# Designing a minibinder for a Mesorhizobium methyltransferase

The target is a class I SAM-dependent methyltransferase from an unclassified Mesorhizobium.

Target sequence: MIAPSREERSHDRRRQDRRCRNPLYPVPGDVGHLSQGFGQQNYLFHREAYATLRQLLQNQRAGFTFLDVACGDASFSAAALAGLPIDRYIGIDLSQTALDEAAANIAGLSCAAELRRGDFVEWLRACEEPVDVAWIGLSLHHLPFDRKLEVMRQLRRLAGLSGTLLIYENTCRMGESRAGWMKRWGRQRKVFSALNSLEWLLLTTHVNSMDHPETASSWRKLGHLAGFREVREHYRCPSNLFRLFSFKA

Starting binder: NLEDDFEEFKIPAKLFIELIKYLVKNIGKGGNSKDDERLISAIEMLFKNVVKSLKRFIKAIKEELE

The two are predicted to dock like this:
């Protein structure tokens, strides 16, 4: 979700543009009604991504704090964390409806839990709570490069001496233009088998208009510029559209 | 390069045409007001994107001629 602060001072909210600036505004071509079922259908390979997340979390010390950025209903995160020695879960999302569901989904975790409603870009600027692991999946792509860097700098700050940031995101192939990446997205029509023609057009319109992918090298550059010392790729989905990276402090 | 800029224009232009074709073919058939609003919103967004990407492509052509 993009925060109002995305609108920089020089681009400062003109009076007519000072509408409530949630991190992911309802925009033309909103596909929120479609994406709610994507996890169940595994269209974005959530199952494999969160299995990878769980494997990485098993290396954490007992008593770790987990920050779930843009957590949605937290159903996949809760499953990934189940039975691990987590001490505290922090989830943040714009949607109170999603957070109400998240409360039920994380209730089985034997840890202190906090759910915060808000724009994660703004919330991260103000947050002073150190975390051991921060997770953000399929949300940073709504931000252009410089805004991703800002968010990652805040997450680096919260990671302290030894924390880890984990990102699951749209990733271009080496040398691939954004147009090339969009064509690869377009070729996934048959994968999205439950979508009708209108739903597919609305989804691809949203992706084309609102999503800012990075190459793997650009993700590594973001990590370096944000102050992380090590960036590793841990998962690449079958379509090669999405990759999971770790960024260690 | 010029080809990447042209493709950045062509992709939303094709999507725009497909949405218009869908609207023309399906107007009045089983849609609800929510779906109509989403369709119109997508068309508006794509129109703006087509204009923006066309301007970018024209600028790139001018720079190549310099």
């Amino acid at each position: 979700m993009i925060a109002p602060s995305r609108e920089e001072r020089s681009h400062d909210r003109r009076r007519q543009d000072r509408r409530c600036r949630n991190p992911l505004y309802p925009v033309p071509g909103d596909v929120g009604h479609l994406s709610q079922g994507f996890g169940q259908q595994n269209y974005l390979f959530h199952r494999e991504a969160y299995a990878t997340l769980r494997q990485l979390l098993q290396n954490q010390r007992a008593g770790f704090t987990f920050l779930d950025v843009a957590c949605g209903d937290a159903s996949f995160s809760a499953a990934a964390l189940a039975g691990l020695p987590i001490d505290r879960y922090i989830g943040i999302d714009l949607s109170q409806t999603a957070l109400d569901e998240a409360a039920a989904n994380i209730a089985g975790l034997s840890c202190a839990a906090e759910l915060r409603r808000g724009d994660f870009v703004e919330w991260l600027r103000a947050c002073e709570e150190p975390v051991d692991v921060a997770w953000i999946g399929l949300s940073l792509h709504h931000l252009p490069f410089d805004r991703k860097l800002e968010v990652m700098r805040q997450l680096r700050r919260l990671a302290g001496l030894s924390g880890t940031l984990l990102i699951y995101e749209n990733t271009c192939r080496m040398g691939e233009s954004r147009a090339g990446w969009m064509k690869r997205w377009g070729r996934q029509r048959k994968v999205f088998s439950a979508l009708n023609s209108l739903e597919w057009l609305l989804l691809t319109t949203h992706v084309n208009s609102m999503d800012h992918p990075e190459t793997a090298s650009s993700w590594r550059k973001l990590g370096h510029l944000a102050g992380f010392r090590e960036v590793r790729e841990h998962y690449r989905c079958p379509s090669n559209l999405f990759r999971l990276f770790s960024f260690k402090a | 390069n010029l080809e990447d800029d042209f493709e950045e224009f062509k992709i939303p232009a094709k999507l725009f045409i497909e949405l218009i074709k869908y609207l023309v073919k399906n107007i009045g058939k089983g849609g609800n007001s929510k779906d109509d609003e989403r369709l119109i919103s997508a068309i508006e967004m794509l129109f703006k994107n087509v204009v923006k990407s066309l301007k970018r492509f024209i600028k790139a052509i001018k720079e190549e001629l310099e």

Every structure and outcome here is predicted, with no binding experiment behind it.

## Step 1: E7->P/E8->A

In the binder's first helix, E7 forms a salt bridge with target K183. E8 pairs with target R178 and hydrogen-bonds to A179's backbone. How do these swaps affect recognition?

Prediction: Recognition suffers badly.

No reliable bound structure emerges. Losing the acids probably hurts, and proline may distort the helix. The starting design remains the incumbent.

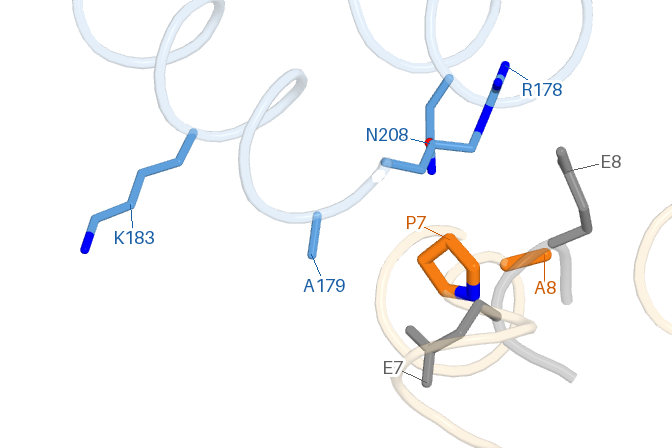
E7->P/E8->A near target R178, A179 and K183, with old side chains gray, new ones orange and target residues blue. Here and below, any dashes link polar atoms that lie close in one sampled model; the description keeps to bonds found in a majority of the models.

## Step 2: P12->A/L46->I/N49->R

Binder P12 grazes target N208. In the second helix, L46 rests on target T205 and N49 hydrogen-bonds to S209. What is the verdict?

Prediction: Favourable; binding goes up.

I46 reaches target N208 as well as T205. R49 hydrogen-bonds to the backbone of N208 and S209, despite the like charge of target R178 nearby. A12 may steady its helix. Any of these could help, and all carry forward.

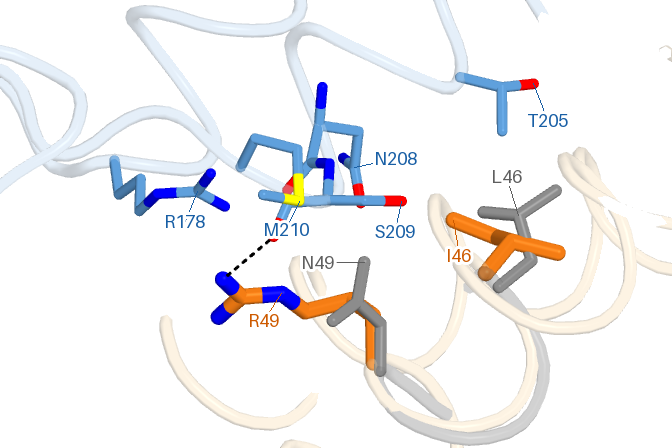
N49->R/L46->I near target T205, N208 and S209, with the old binder overlaid on the new pose.

## Step 3: E8->N/A42->S/I46->H

Binder E8 pairs with target R178, A42 skims D30, L202 and T205, and I46 meets T205 and N208. Are these swaps worth making?

Prediction: Not for binding; no change is expected.

N8 trades the salt bridge for a hydrogen bond to target A179's backbone, H46 adds one to S209, and S42 stays in light contact. Gains and losses may cancel. The incumbent stays.

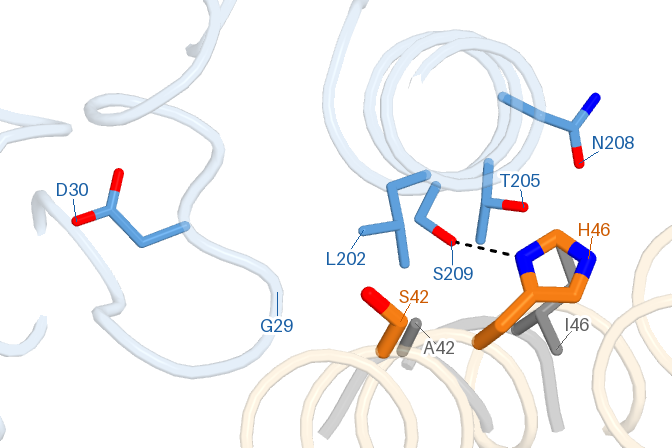
I46->H/A42->S near target L202, T205, N208 and S209.

## Step 4: L39->I/A42->L

In the binder's second helix, L39 lies against target L198, while A42 sits close to L202 and T205. Where does this variant land relative to the incumbent?

Prediction: Far below it.

L42 presses on target L202 and T205, but I39 and binder D35 lose L198, and binder R38 loses L202. The larger residue at 42 may wedge the helix away. Neither swap is kept.

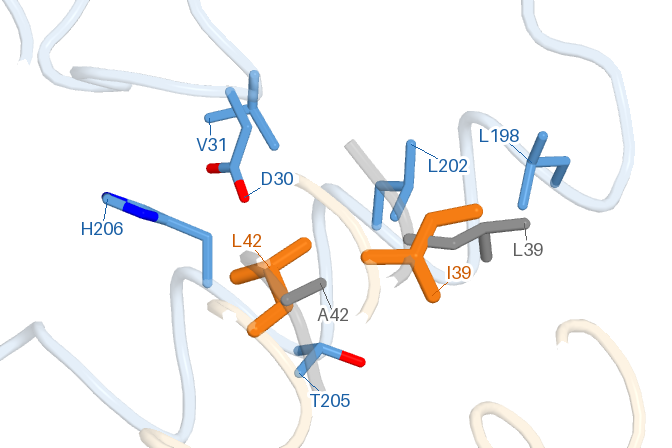
A42->L/L39->I near target L198, L202 and T205.

## Step 5: N32->S/L39->I

Binder N32 lies in a loop, without lasting target contact, and L39 touches target L198. What happens to recognition?

Prediction: Recognition improves.

I39 keeps L198 and S32 stays off the target, while binder E8 loses its salt bridge. The contacts do not explain the gain. Both swaps carry forward, and A42->L becomes the likelier culprit in step 4.

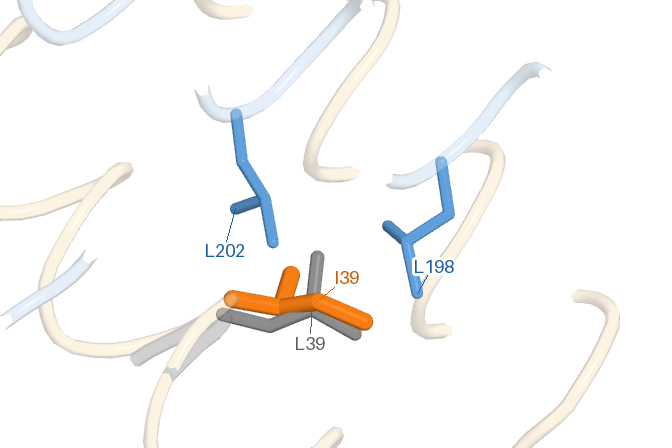
L39->I beside target L198 and L202.

## Step 6: E7->D/L19->Q

In the binder's first helix, E7 pairs with target K183, and L19 covers L201 and T205. How would you judge these swaps?

Prediction: Strongly unfavourable; binding goes down.

D7 loses the salt bridge, probably because it is too short. Q19 hydrogen-bonds to target T205 but puts a polar amide against greasy L201. Either could be costly, and the incumbent stands.

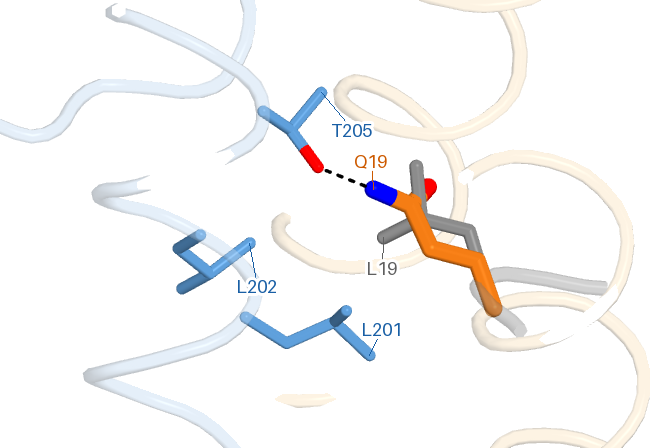
L19->Q beside target L201, L202 and T205.

## Step 7: E8->N/R49->L

Binder E8 now leans on target R178 and A179, and R49 bonds to the backbone of N208 and S209. Is this pair worthwhile?

Prediction: Probably not; binding is expected to fall sharply.

N8 hydrogen-bonds to target A179. L49 touches N208, but its side chain cannot hydrogen-bond, and binder I46 loses N208. Weakening both sites together may be the problem. The swaps are dropped.

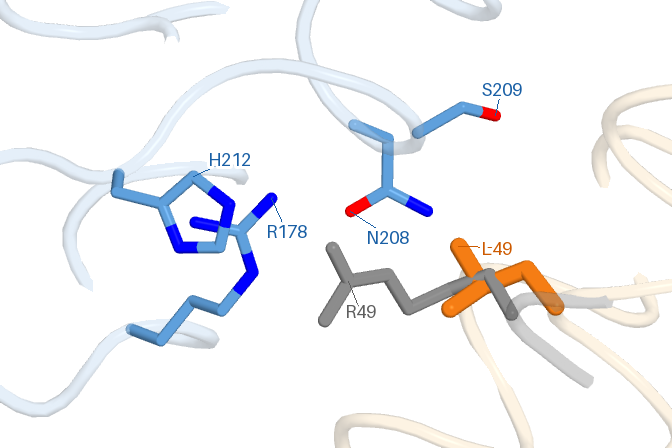
R49->L near target R178, N208 and S209.

## Step 8: L19->Y/R49->L

Binder L19 sits against target L201 and T205, and R49 holds the backbone of N208 and S209. Where does this pair place?

Prediction: Far below the incumbent.

The complex cannot be modelled reliably. Tyrosine may be too bulky for leucine's place, though the swap at 49 clouds that reading. The incumbent remains.

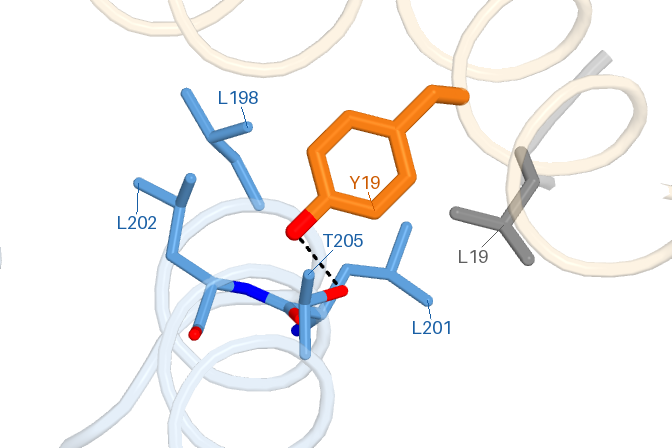
L19->Y near target L198, L201 and T205.

## Step 9: Y22->E/K34->R

Y22, in the binder's first helix, touches target L198. K34, in the second, brushes target Q16. Does recognition change?

Prediction: It looks essentially the same.

E22 still meets L198, and R34 makes no lasting contact. The aromatic ring seems dispensable, but neither swap is adopted.

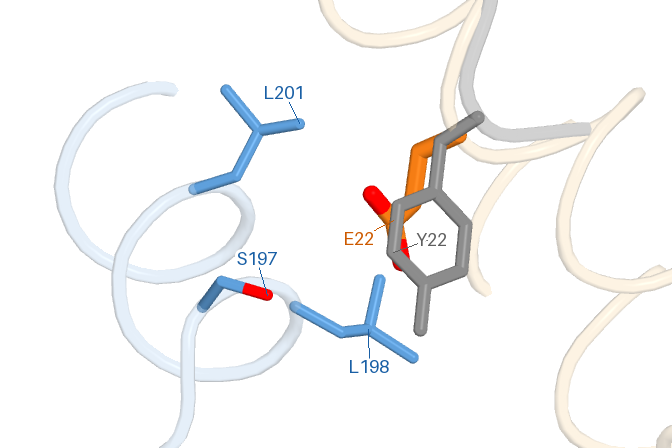
Y22->E near target S197, L198 and L201.

## Step 10: K34->N/R49->E

Binder K34 grazes target Q16, and R49 bonds to the target backbone near positively charged R178. What verdict do these swaps earn?

Prediction: Neutral; binding is flat.

N34 has no stable partner. E49 rests on target S209 without the backbone bonds, and binder I46 loses N208. Relief of charge repulsion might offset those losses. The incumbent is kept.

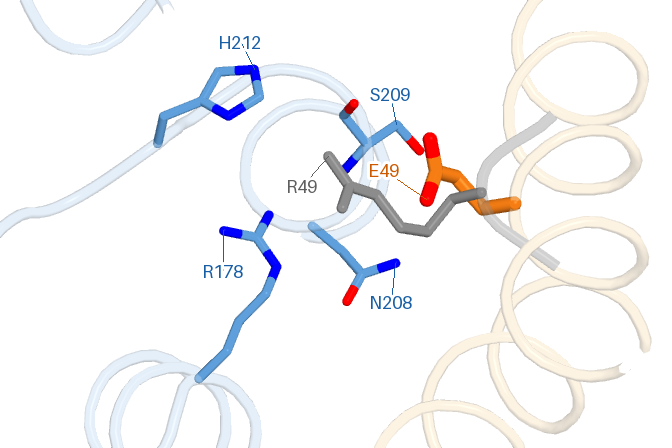
R49->E near target R178, N208 and S209.

## Step 11: K34->P/R49->L

Again, the binder residues replaced are K34, which skims target Q16, and R49, which bonds to N208 and S209. Worth doing?

Prediction: Not for binding, which should stay level.

P34 stays clear of the target, L49 touches N208, and binder D4 gains a hydrogen bond to target S177. R49 is evidently replaceable, so its loss alone is unlikely to explain steps 7 and 8. The incumbent stays.

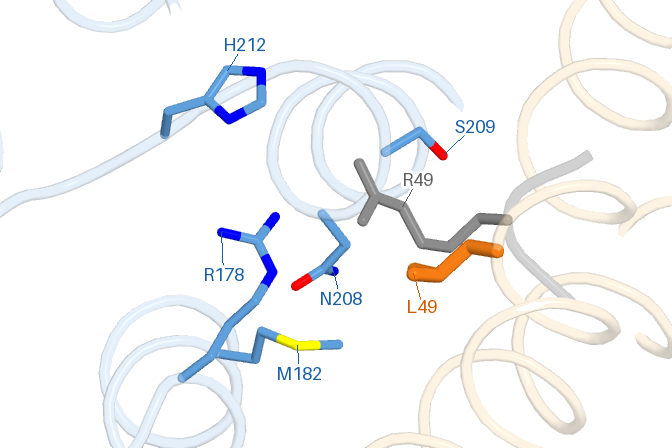
R49->L near target M182, N208 and S209.

## Step 12: E8->I/A42->L

Binder E8 contacts target R178 and A179, and A42 now nestles against T205. How does this variant compare with the incumbent?

Prediction: It lands far below.

I8 touches target P23 and R178, while L42 meets V31 and L202. Binder R38 loses L202, as in step 4, and I11 loses target K183. Crowding at 42 is again plausible, though I8 may contribute. Both are discarded.

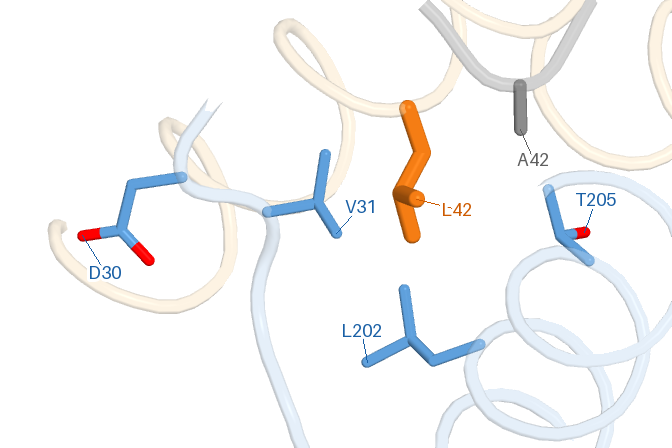
A42->L near target V31, L202 and T205.

## Step 13: L15->V/R38->H

Binder L15, in the first helix, meets target N208. R38, in the second, lies along target H33 and L202, near the like-charged R15. What is the effect on recognition?

Prediction: Recognition suffers heavily.

V15 touches target T205 instead, H38 hardly reaches L202, and binder I46 loses T205 and N208. The shorter side chains probably loosen the fit. The incumbent holds.

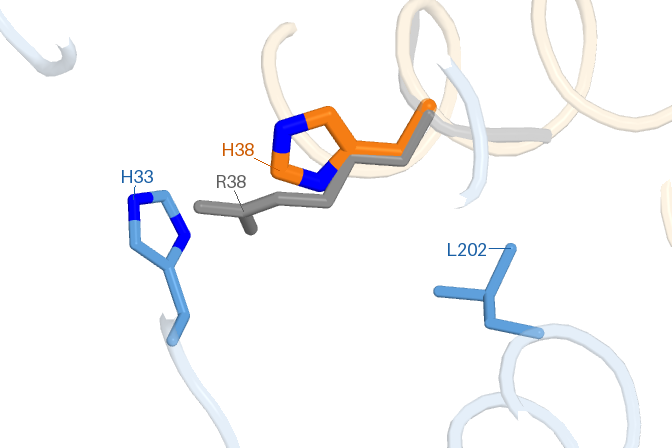
R38->H near target H33 and L202, with the old binder overlaid on the new pose.

## Step 14: D4->I/R38->H

Near the binder's N-terminus, D4 contacts target S177, while R38 spans H33 and L202. What is the verdict here?

Prediction: Very unfavourable; binding drops.

The binder shifts position. I4 only skims target S177, H38 meets G29 and H33, and binder D35 loses L198. R38->H is common to this step and the previous one, suggesting that arginine's reach matters, though it is never tested alone. Neither swap is kept.

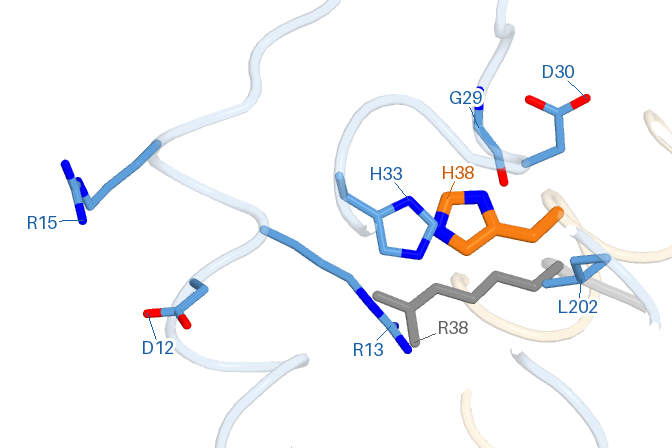
R38->H near target R15, G29, H33 and L202.

## Step 15: K10->E/Y22->A

In the binder's first helix, K10 has no persistent target contact and Y22 rests on target L198. Are these swaps worth it?

Prediction: Probably, yes; a gain in binding is expected.

E10 also stays off the target, and A22 only brushes L198 and L201. No new contact explains the gain, which might reflect overall charge or alanine's liking for helices. Both swaps carry forward.

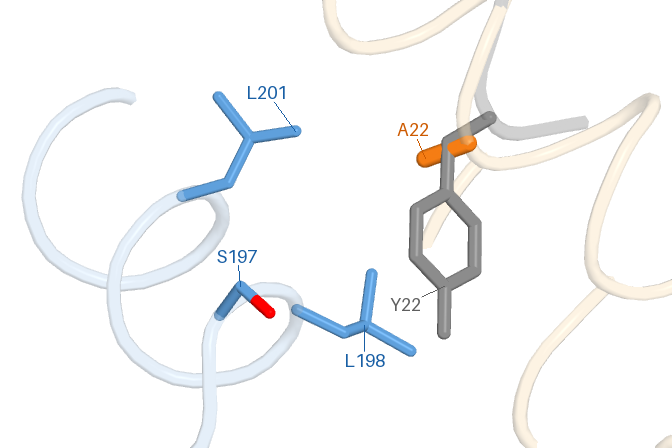
Y22->A near target S197, L198 and L201.

## The resulting design

The best design carries K10->E/P12->A/Y22->A/N32->S/L39->I/L46->I/N49->R. It is predicted to bind far better than the start, with a confidently modelled interface.

Final binder: NLEDDFEEFEIAAKLFIELIKALVKNIGKGGSSKDDERIISAIEMIFKRVVKSLKRFIKAIKEELE

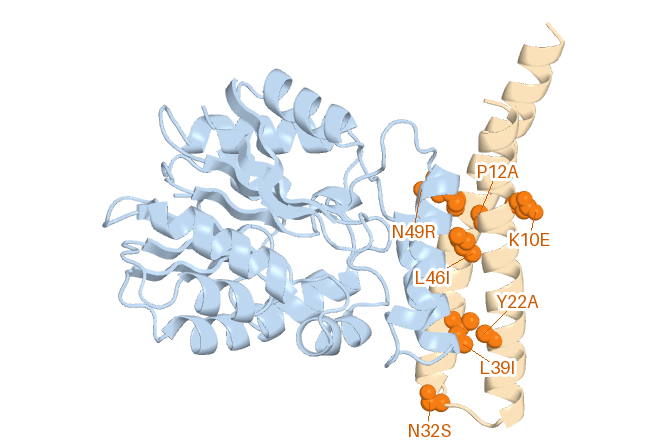
The final complex, with the target pale blue, the binder pale orange and changed side chains as orange spheres.

## What this target wants

The predictions favour nonpolar side chains of moderate size along the target helix running from L198 to M210. Binder I39 meets L198, L19 meets L201 and T205, L15 and I46 meet N208, and M45 meets M210. Binder position 42, facing target T205, appears to need a small residue.

At the neighbouring target helix, the models favour a hydrophobic binder I11 against A179, M182 and K183, flanked by E7 pairing with K183 and E8 beside R178. Binder R38 seems to need its length to lie on target L202. Binder positions 22, 34 and 49 are more forgiving, although R49 offers backbone hydrogen bonds.

Swaps were always made in combination, so the cautions are inferences. The predictions argue against leucine at binder position 42, histidine at 38, glutamine or tyrosine at 19, and shortening or removing the acid at 7.